Student: A tryptophan lies on a strand of our target, a transferase from Micrococcaceae, and a 92-residue minibinder lays its first helix across that ring.

Target sequence: MNAKFVSVEDDAGKVTRYVRHANGGGLVAPGAAVPESTRVGPMTYVESGARIGAGSRIGHGSWVDHDATVGDRAVIGDGVRIGRGTVIGNKVHVGSHSRIGSGVLIEHGVHLDSDSTVPDGGQVLLGSRTSERIHGKNRPHARGKGRIAA

Starting binder: SEAAEAEIHRKARRLMKLFEKKASEELKKVYDKFLPLIEIIVLLDSGEIEKNKEELKKLVPLDEEELKSILEIAGEVGFTDEQIELVKKIYQ

Backbone model:
């Protein structure tokens, strides 16, 4: 089996001693909360203060930044970036290679297609109104009645 | 080794930051191939790469455009000149 602990130094010289998550082999920082029932794929990082709900799965090569929350039974794809303090609801699907900014709110049940971008501070709500403010450059398509709102 | 694993993750995080900043169509096409390539380049020396060249091509298949895209950003990901030459050795 691979080593249970992995120390990684970032570009600023800060060393984080990650715990290798048994379900999927991804790296979970001290102070993050990830249940054993949640799969975290290889080369994925879950940073301190992040919380991932039960029964969720995160693909390979993704990054859940500090203090982000992902709900129960969520499906996060491969190569997904989730910014600091973002809150993703239960049963949300975030397609692979999506870039979700910091301080974003994604309502439960939302389905974001692959390659979606949600700017910092954005909101993605089911059945959202067309007049909501948008930050950032692109509006990702949300399946069903959900829409990206900033 | 611990040092090798740390280097792999340092490069992987640089790639992730580049992808966050510049999700160009070229980078999207190679993102998933770049991660295992980082592992190969950090873990294997020149002799090991030469000995296993055909297996490595099968593990991480790249066409000419994909290789070009990877080489264009390899320096920003933290590949040394020596590591860039190792990548070229696999696919030439």
């Amino acid at each position: 089996m691979n080593a249970k602990f992995v120390s990684v130094e970032d570009d600023a010289g800060k060393v984080t001693r990650y715990v290798r998550h048994a379900n999927g082999g991804g790296l979970v920082a001290p102070g993050a909360a990830v249940p054993e029932s949640t799969r975290v794929g290889p080369m994925t990082y879950v940073e301190s203060g992040a919380r991932i709900g039960a029964g969720s799965r995160i693909g390979h090569g993704s990054w859940v930044d500090h203090d982000a929350t992902v709900g129960d039974r969520a499906v996060i794809g491969d190569g997904v970036r989730i910014g600091r303090g973002t809150v993703i609801g239960n049963k949300v699907h975030v397609g692979s290679h999506s870039r979700i900014g910091s301080g974003v709110l994604i309502e439960h049940g939302v389905h974001l297609d692959s390659d979606s971008t949600v700017p910092d501070g954005g909101q993605v709500l089911l059945g959202s109104r067309t007049s909501e403010r948008i930050h950032g450059k692109n509006r990702p398509h949300a399946r069903g009645k959900g829409r990206i709102a900033a | 080794s611990e040092a090798a694993e740390a280097e792999i993750h340092r490069k992987a995080r640089r790639l992730m930051k580049l992808f966050e900043k510049k999700a160009s169509e070229e980078l999207k096409k190679v993102y998933d191939k770049f991660l295992p390539l980082i592992e190969i380049i950090v873990l294997l020396d020149s002799g090991e790469i030469e000995k296993n060249k055909e297996e490595l091509k099968k593990l991480v298949p790249l066409d000419e455009e994909e290789l070009k895209s990877i080489l264009e950003i390899a320096g920003e990901v933290g590949f040394t000149d020596e590591q860039i030459e190792l990548v070229k050795k696999i696919y030439q």

What kind of evidence do we have?

Tutor: Structures and outcomes alike are computed, so each verdict describes a predicted interface that no experiment has checked.

Student: The first step is H9D. Binder H9, in helix 1, nestles among target V8, L27 and Y45 and hydrogen-bonds to that tyrosine. Can the variant out-bind the starting design?

Tutor: No, it is predicted to fall far short. No reliable bound arrangement emerges, so there are no new contacts to read. Aspartate probably fills the histidine's space poorly and puts a charge in greasy surroundings.

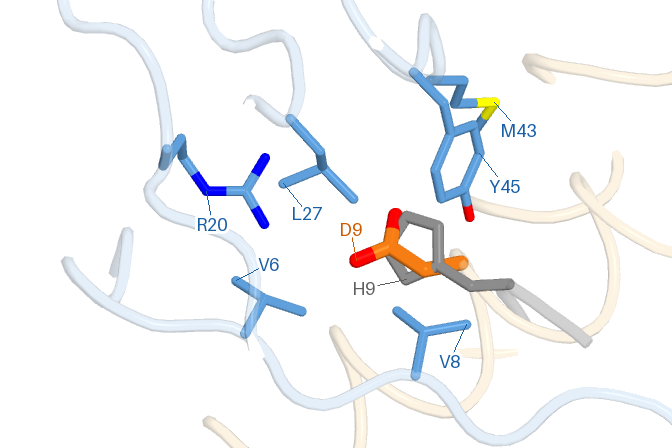
H9D near target V8, L27 and Y45, with the old side chain gray, the new one orange and target residues blue. Here and below, any dashes link polar atoms that lie close in one sampled model; the text follows the consensus of the predictions, so the two can differ.

Student: Binder E20, late in helix 1, forms a salt bridge with target R81 and a backbone hydrogen bond to target R99. Does E20G help or hurt?

Tutor: Neither, in the prediction, so E20 stays. Glycine gives up the salt bridge but keeps the backbone bond, suggesting that the charge pair adds little.

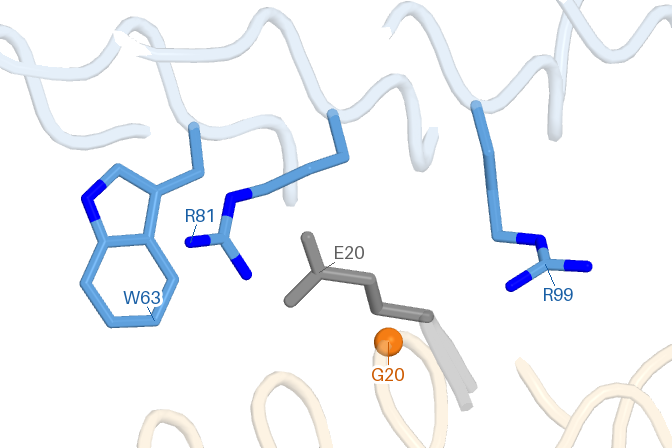
E20G beside target W63, R81 and R99.

Student: Binder M16, in helix 1, lies across target Y45, G61 and W63. Is complex formation favoured or disfavoured by M16W?

Tutor: Disfavoured, as modelled. The new ring touches target W63 and R81 but leaves Y45 and G61. It may be too bulky to settle where flexible methionine does.

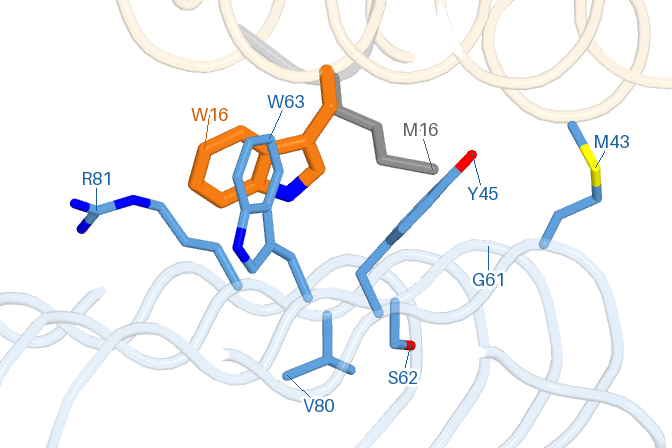
M16W among target Y45, G61, W63 and R81.

Student: Binder L35, in helix 2, only grazes target M43, H60 and G61. Is L35R an upgrade over the running best?

Tutor: No, it's a predicted downgrade, although arginine presses closer to those residues and hydrogen-bonds to target H60. Partly burying its charge may cost more than the contacts repay.

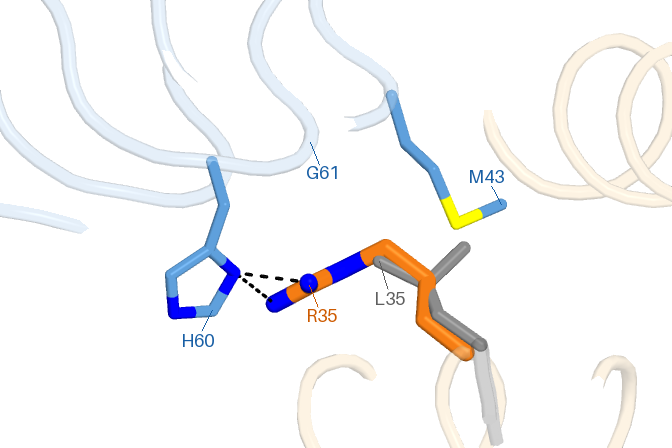
L35R near target M43, H60 and G61.

Student: Back to binder E20, still paired with target R81. Can the E20W variant out-bind the running best?

Tutor: Yes, it is predicted to, and E20W is carried forward. Tryptophan spreads over target W63, V80, R81 and R99. Its broad face plausibly suits the neighbouring ring and the long arginine side chains.

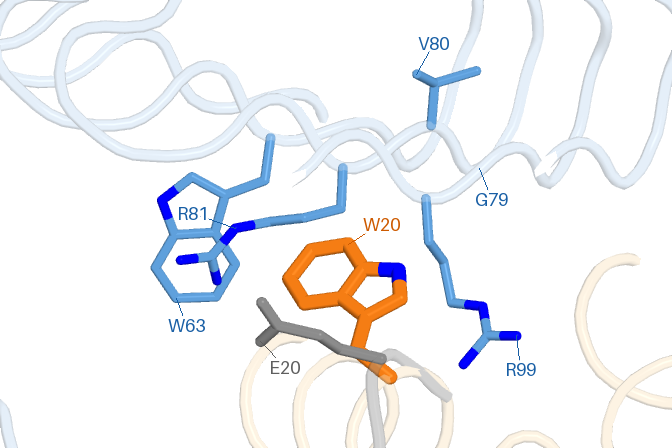
E20W among target W63, V80, R81 and R99.

Student: Binder P36, in helix 2, has no lasting contact with the target. Does P36A help or hurt?

Tutor: It helps predicted binding and joins the running best. Alanine also stays clear of the target, while binder Y31 gains contact with target H97 and binder D32 leaves target H60. Proline disrupts helical hydrogen bonding, so replacing it may let helix 2 sit better.

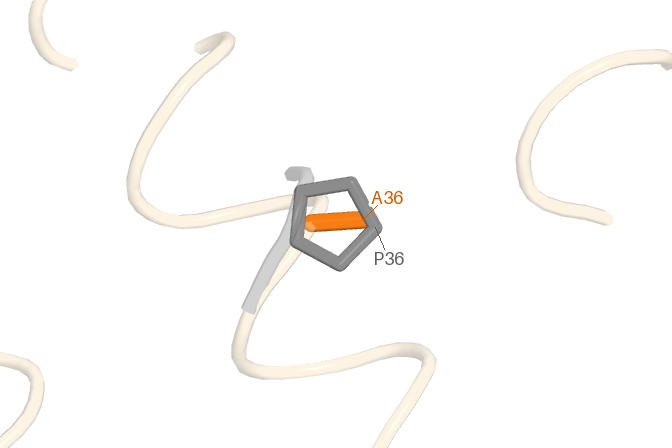
P36A, with no target residue close enough to draw.

Student: Next come I8F, I40Q and G78D together. Binder I8, in helix 1, leans on target M43; binder I40, in helix 2, and G78, in a loop, have no regular partner there. Is complex formation favoured or disfavoured?

Tutor: Strongly disfavoured in the prediction. Phenylalanine still meets target M43, as binder M16 and L35 now do, and binder R13 reaches target V8. These gains don't explain the drop, and no single mutation can be blamed.

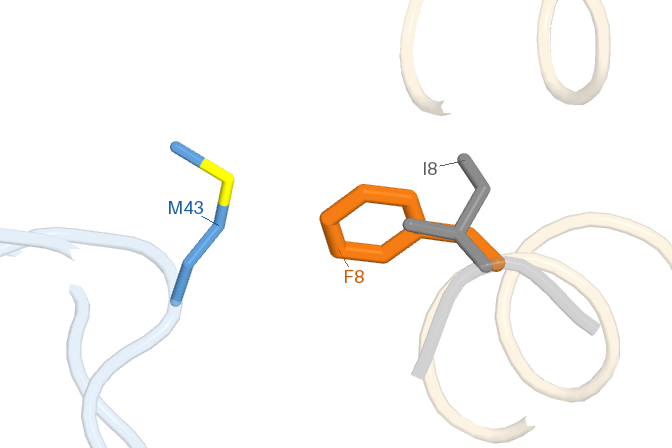
I8F beside target M43.

Student: Now L15F, A23G and S69V. Binder A23, in a loop, touches target R99, while binder L15 in helix 1 and S69 in helix 4 make no consistent contact. Is this set an upgrade?

Tutor: Yes, a predicted upgrade, and all three are kept. Glycine merely brushes target R99, the other two remain off the interface, and binder K28 gains contact with target H97. The binder may settle differently, but the credit belongs to the set.

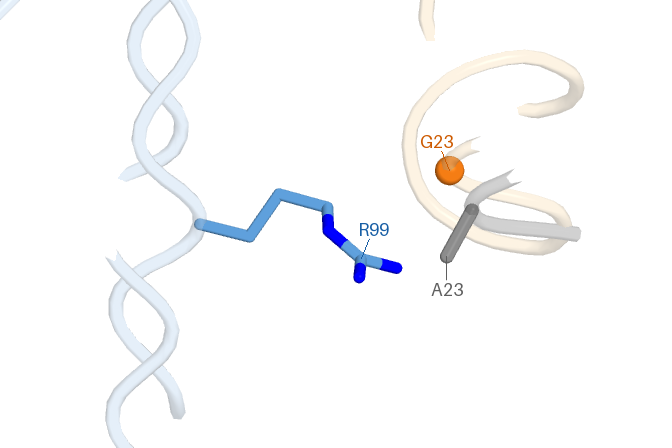
A23G beside target R99.

Student: Then R13M, R14Q and Y31L. In helix 1, binder R13 hydrogen-bonds to target Y18, pairs with E47 and lies against Y45 and W63, while binder R14 pairs with target D11. In helix 2, binder Y31 bonds to the backbone of target G61 and touches G79 and H97. Can this variant out-bind the running best?

Tutor: No, its computed binding falls far short. Methionine contacts target V8, Y18, Y45 and W63 without the polar links, glutamine offers target D11 only a hydrogen bond, and leucine hardly reaches target G79 and H97. The lost salt bridges and hydrogen bonds probably matter, though their shares are unknown.

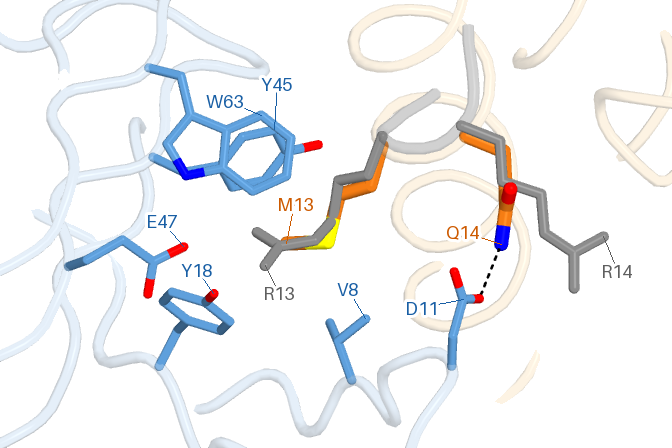
R13M and R14Q near target D11, Y18, Y45 and E47.

Student: Binder W20 now covers target W63, V80, R81 and R99, hydrogen-bonding to the backbone of G79 and, through its own backbone, to R99. Does W20S help or hurt?

Tutor: Neither, as predicted, so W20 stays. Serine hydrogen-bonds to target R81 and keeps the backbone bond to R99, while binder L35 gains target M43. These may compensate; despite its earlier gain, the large ring appears dispensable in this design.

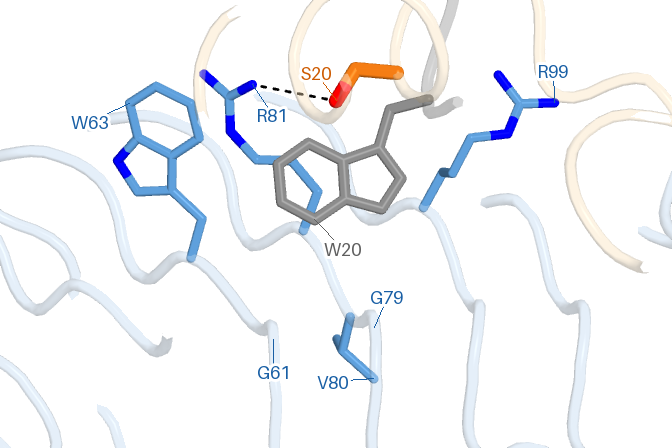
W20S among target W63, G79, R81 and R99.

Student: Binder E65, in helix 4, sits away from the interface. Is complex formation favoured or disfavoured by E65D?

Tutor: Neither; predicted formation is about the same, and E65 stays. Aspartate keeps the charge and likewise finds no target partner, which probably explains the tie.

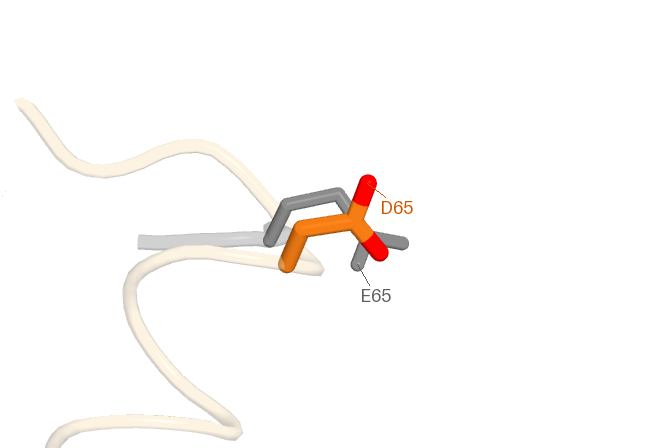
E65D, with no target residue within drawing range.

Student: R13F changes only the binder arginine that links target Y18 and E47 and rests on Y45 and W63. Is it an upgrade?

Tutor: No, it's a large predicted downgrade. Phenylalanine still meets target Y45 and W63, but the hydrogen bond and salt bridge vanish, and binder M16 and K17 lose target W63. This spot seems to need arginine's charged tip as well as its greasy stem.

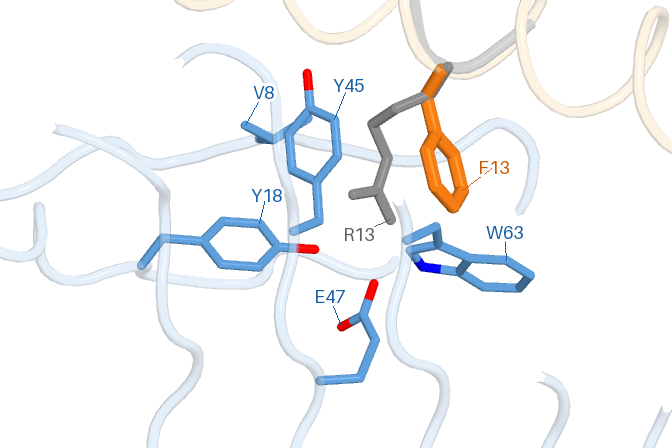
R13F among target Y18, Y45, E47 and W63.

Student: Binder H9 still sits among target V8, L27 and Y45, bonded to the tyrosine. Can H9Y out-bind the running best?

Tutor: No, it is expected to fall far short. The new ring touches target L27, M43 and Y45 and hydrogen-bonds to the backbones of G25 and M43, while its own backbone bonds to Y45. Yet it leaves target V8, binder E5 loses target V6, and binder M16 loses target W63. The longer side chain may nudge helix 1 out of place.

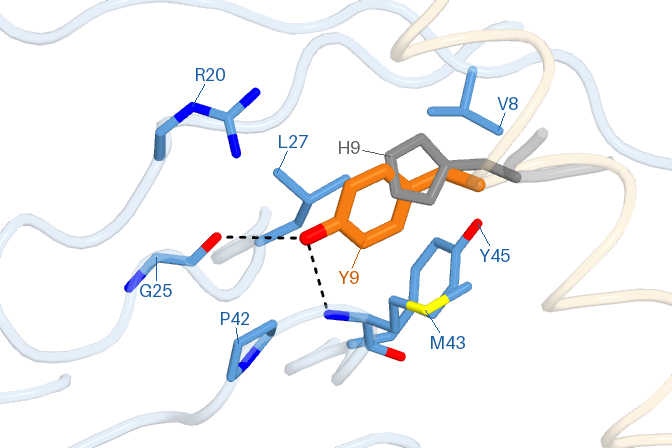
H9Y near target V8, G25, L27, M43 and Y45.

Student: Binder I8 rests against target M43. Does I8Y alone help or hurt?

Tutor: It hurts predicted binding badly. Tyrosine keeps that contact and binder R13 gains target V8, so the contacts offer little explanation. An aromatic ring may fit poorly here, which would also agree with the set containing I8F.

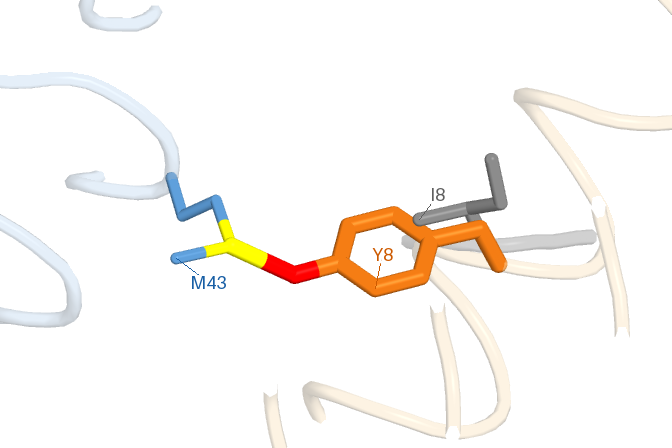
I8Y beside target M43.

Student: Binder A6, in helix 1, just skims target S7. Is complex formation favoured or disfavoured by A6S?

Tutor: Neither, as modelled, so A6 stays. Serine adds a hydrogen bond to the backbone of target S7, perhaps only replacing bonds to water.

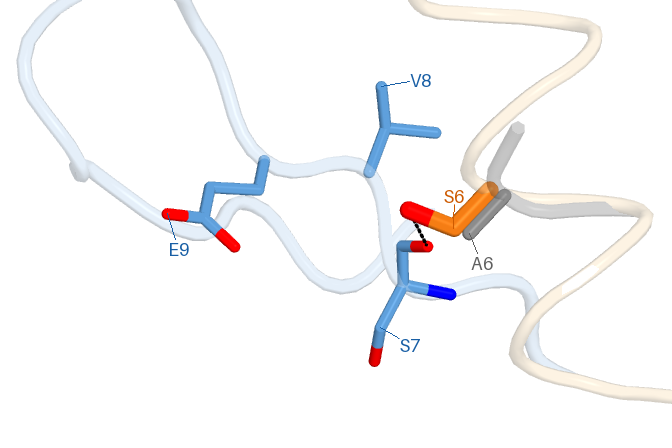
A6S near target S7, V8 and E9.

Student: Now M16L, E25W and K28E. Binder M16 spans target M43, Y45, G61 and W63. In helix 2, binder E25 has no steady partner, while binder K28 touches target H97 and forms a salt bridge with D115. Is the set an upgrade?

Tutor: No, it's a steep predicted downgrade. Leucine keeps methionine's contacts except target M43, and tryptophan stays off the target. Glutamate hydrogen-bonds to target H97 but brings its negative charge near D115. Repulsion is a plausible contributor, though this step doesn't isolate it.

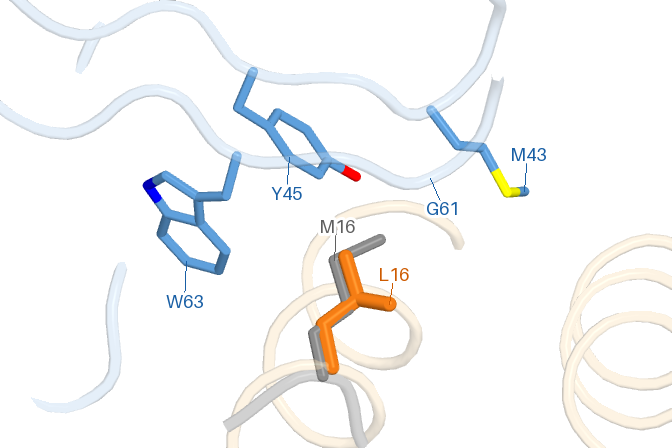
M16L among target M43, Y45, G61 and W63.

Student: Take I8K, M16Q and K28S. Binder I8 touches target M43, binder M16 covers the patch around target Y45 and W63, and binder K28 meets target H97 and D115. Can this variant out-bind the running best?

Tutor: No, the prediction puts it far behind. Lysine still touches target M43. Glutamine keeps target Y45 and bonds to the backbone of G61, but loses M43 and W63. Serine makes a hydrogen bond to target D115 in place of the salt bridge. Poorer nonpolar coverage and the lost charge pair may both contribute.

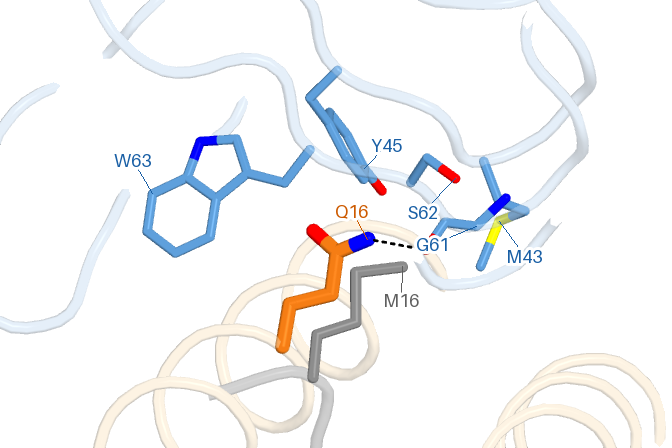
M16Q among target M43, Y45, G61 and W63.

Student: Which design is best overall?

Tutor: The one carrying L15F, E20W, A23G, P36A and S69V. It is predicted to bind far better than the start, with a confidently modelled interface.

Final binder: SEAAEAEIHRKARRFMKLFWKKGSEELKKVYDKFLALIEIIVLLDSGEIEKNKEELKKLVPLDEEELKVILEIAGEVGFTDEQIELVKKIYQ

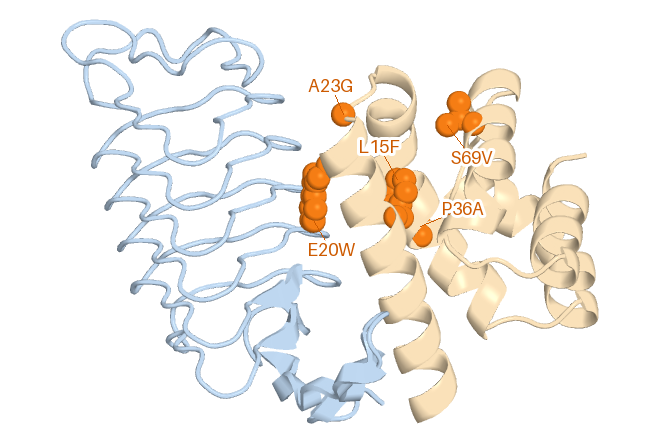
The final complex, with the target pale blue, the binder pale orange and side chains that differ from the start as orange spheres.

Student: So what does this target want from a binder?

Tutor: The predictions favour a closely fitted helix 1: isoleucine at 8 against target M43, histidine at 9 among target V8, L27 and Y45, arginine at 13 linking target Y18 and E47, and flexible methionine at 16 across target Y45 and W63. Binder position 20 is more tolerant: tryptophan improves on glutamate, yet serine later ties with it.

In helix 2, they favour alanine over proline at 36. Binder Y31 bonded to target G61 and binder K28 facing target D115 look worth keeping, as does R14 in binder helix 1 facing target D11, though that evidence comes only from combined mutations. The predictions discourage aromatic rings at binder positions 8, 13 and 16, aspartate or tyrosine at 9, and arginine at 35, even where the replacement makes new contacts.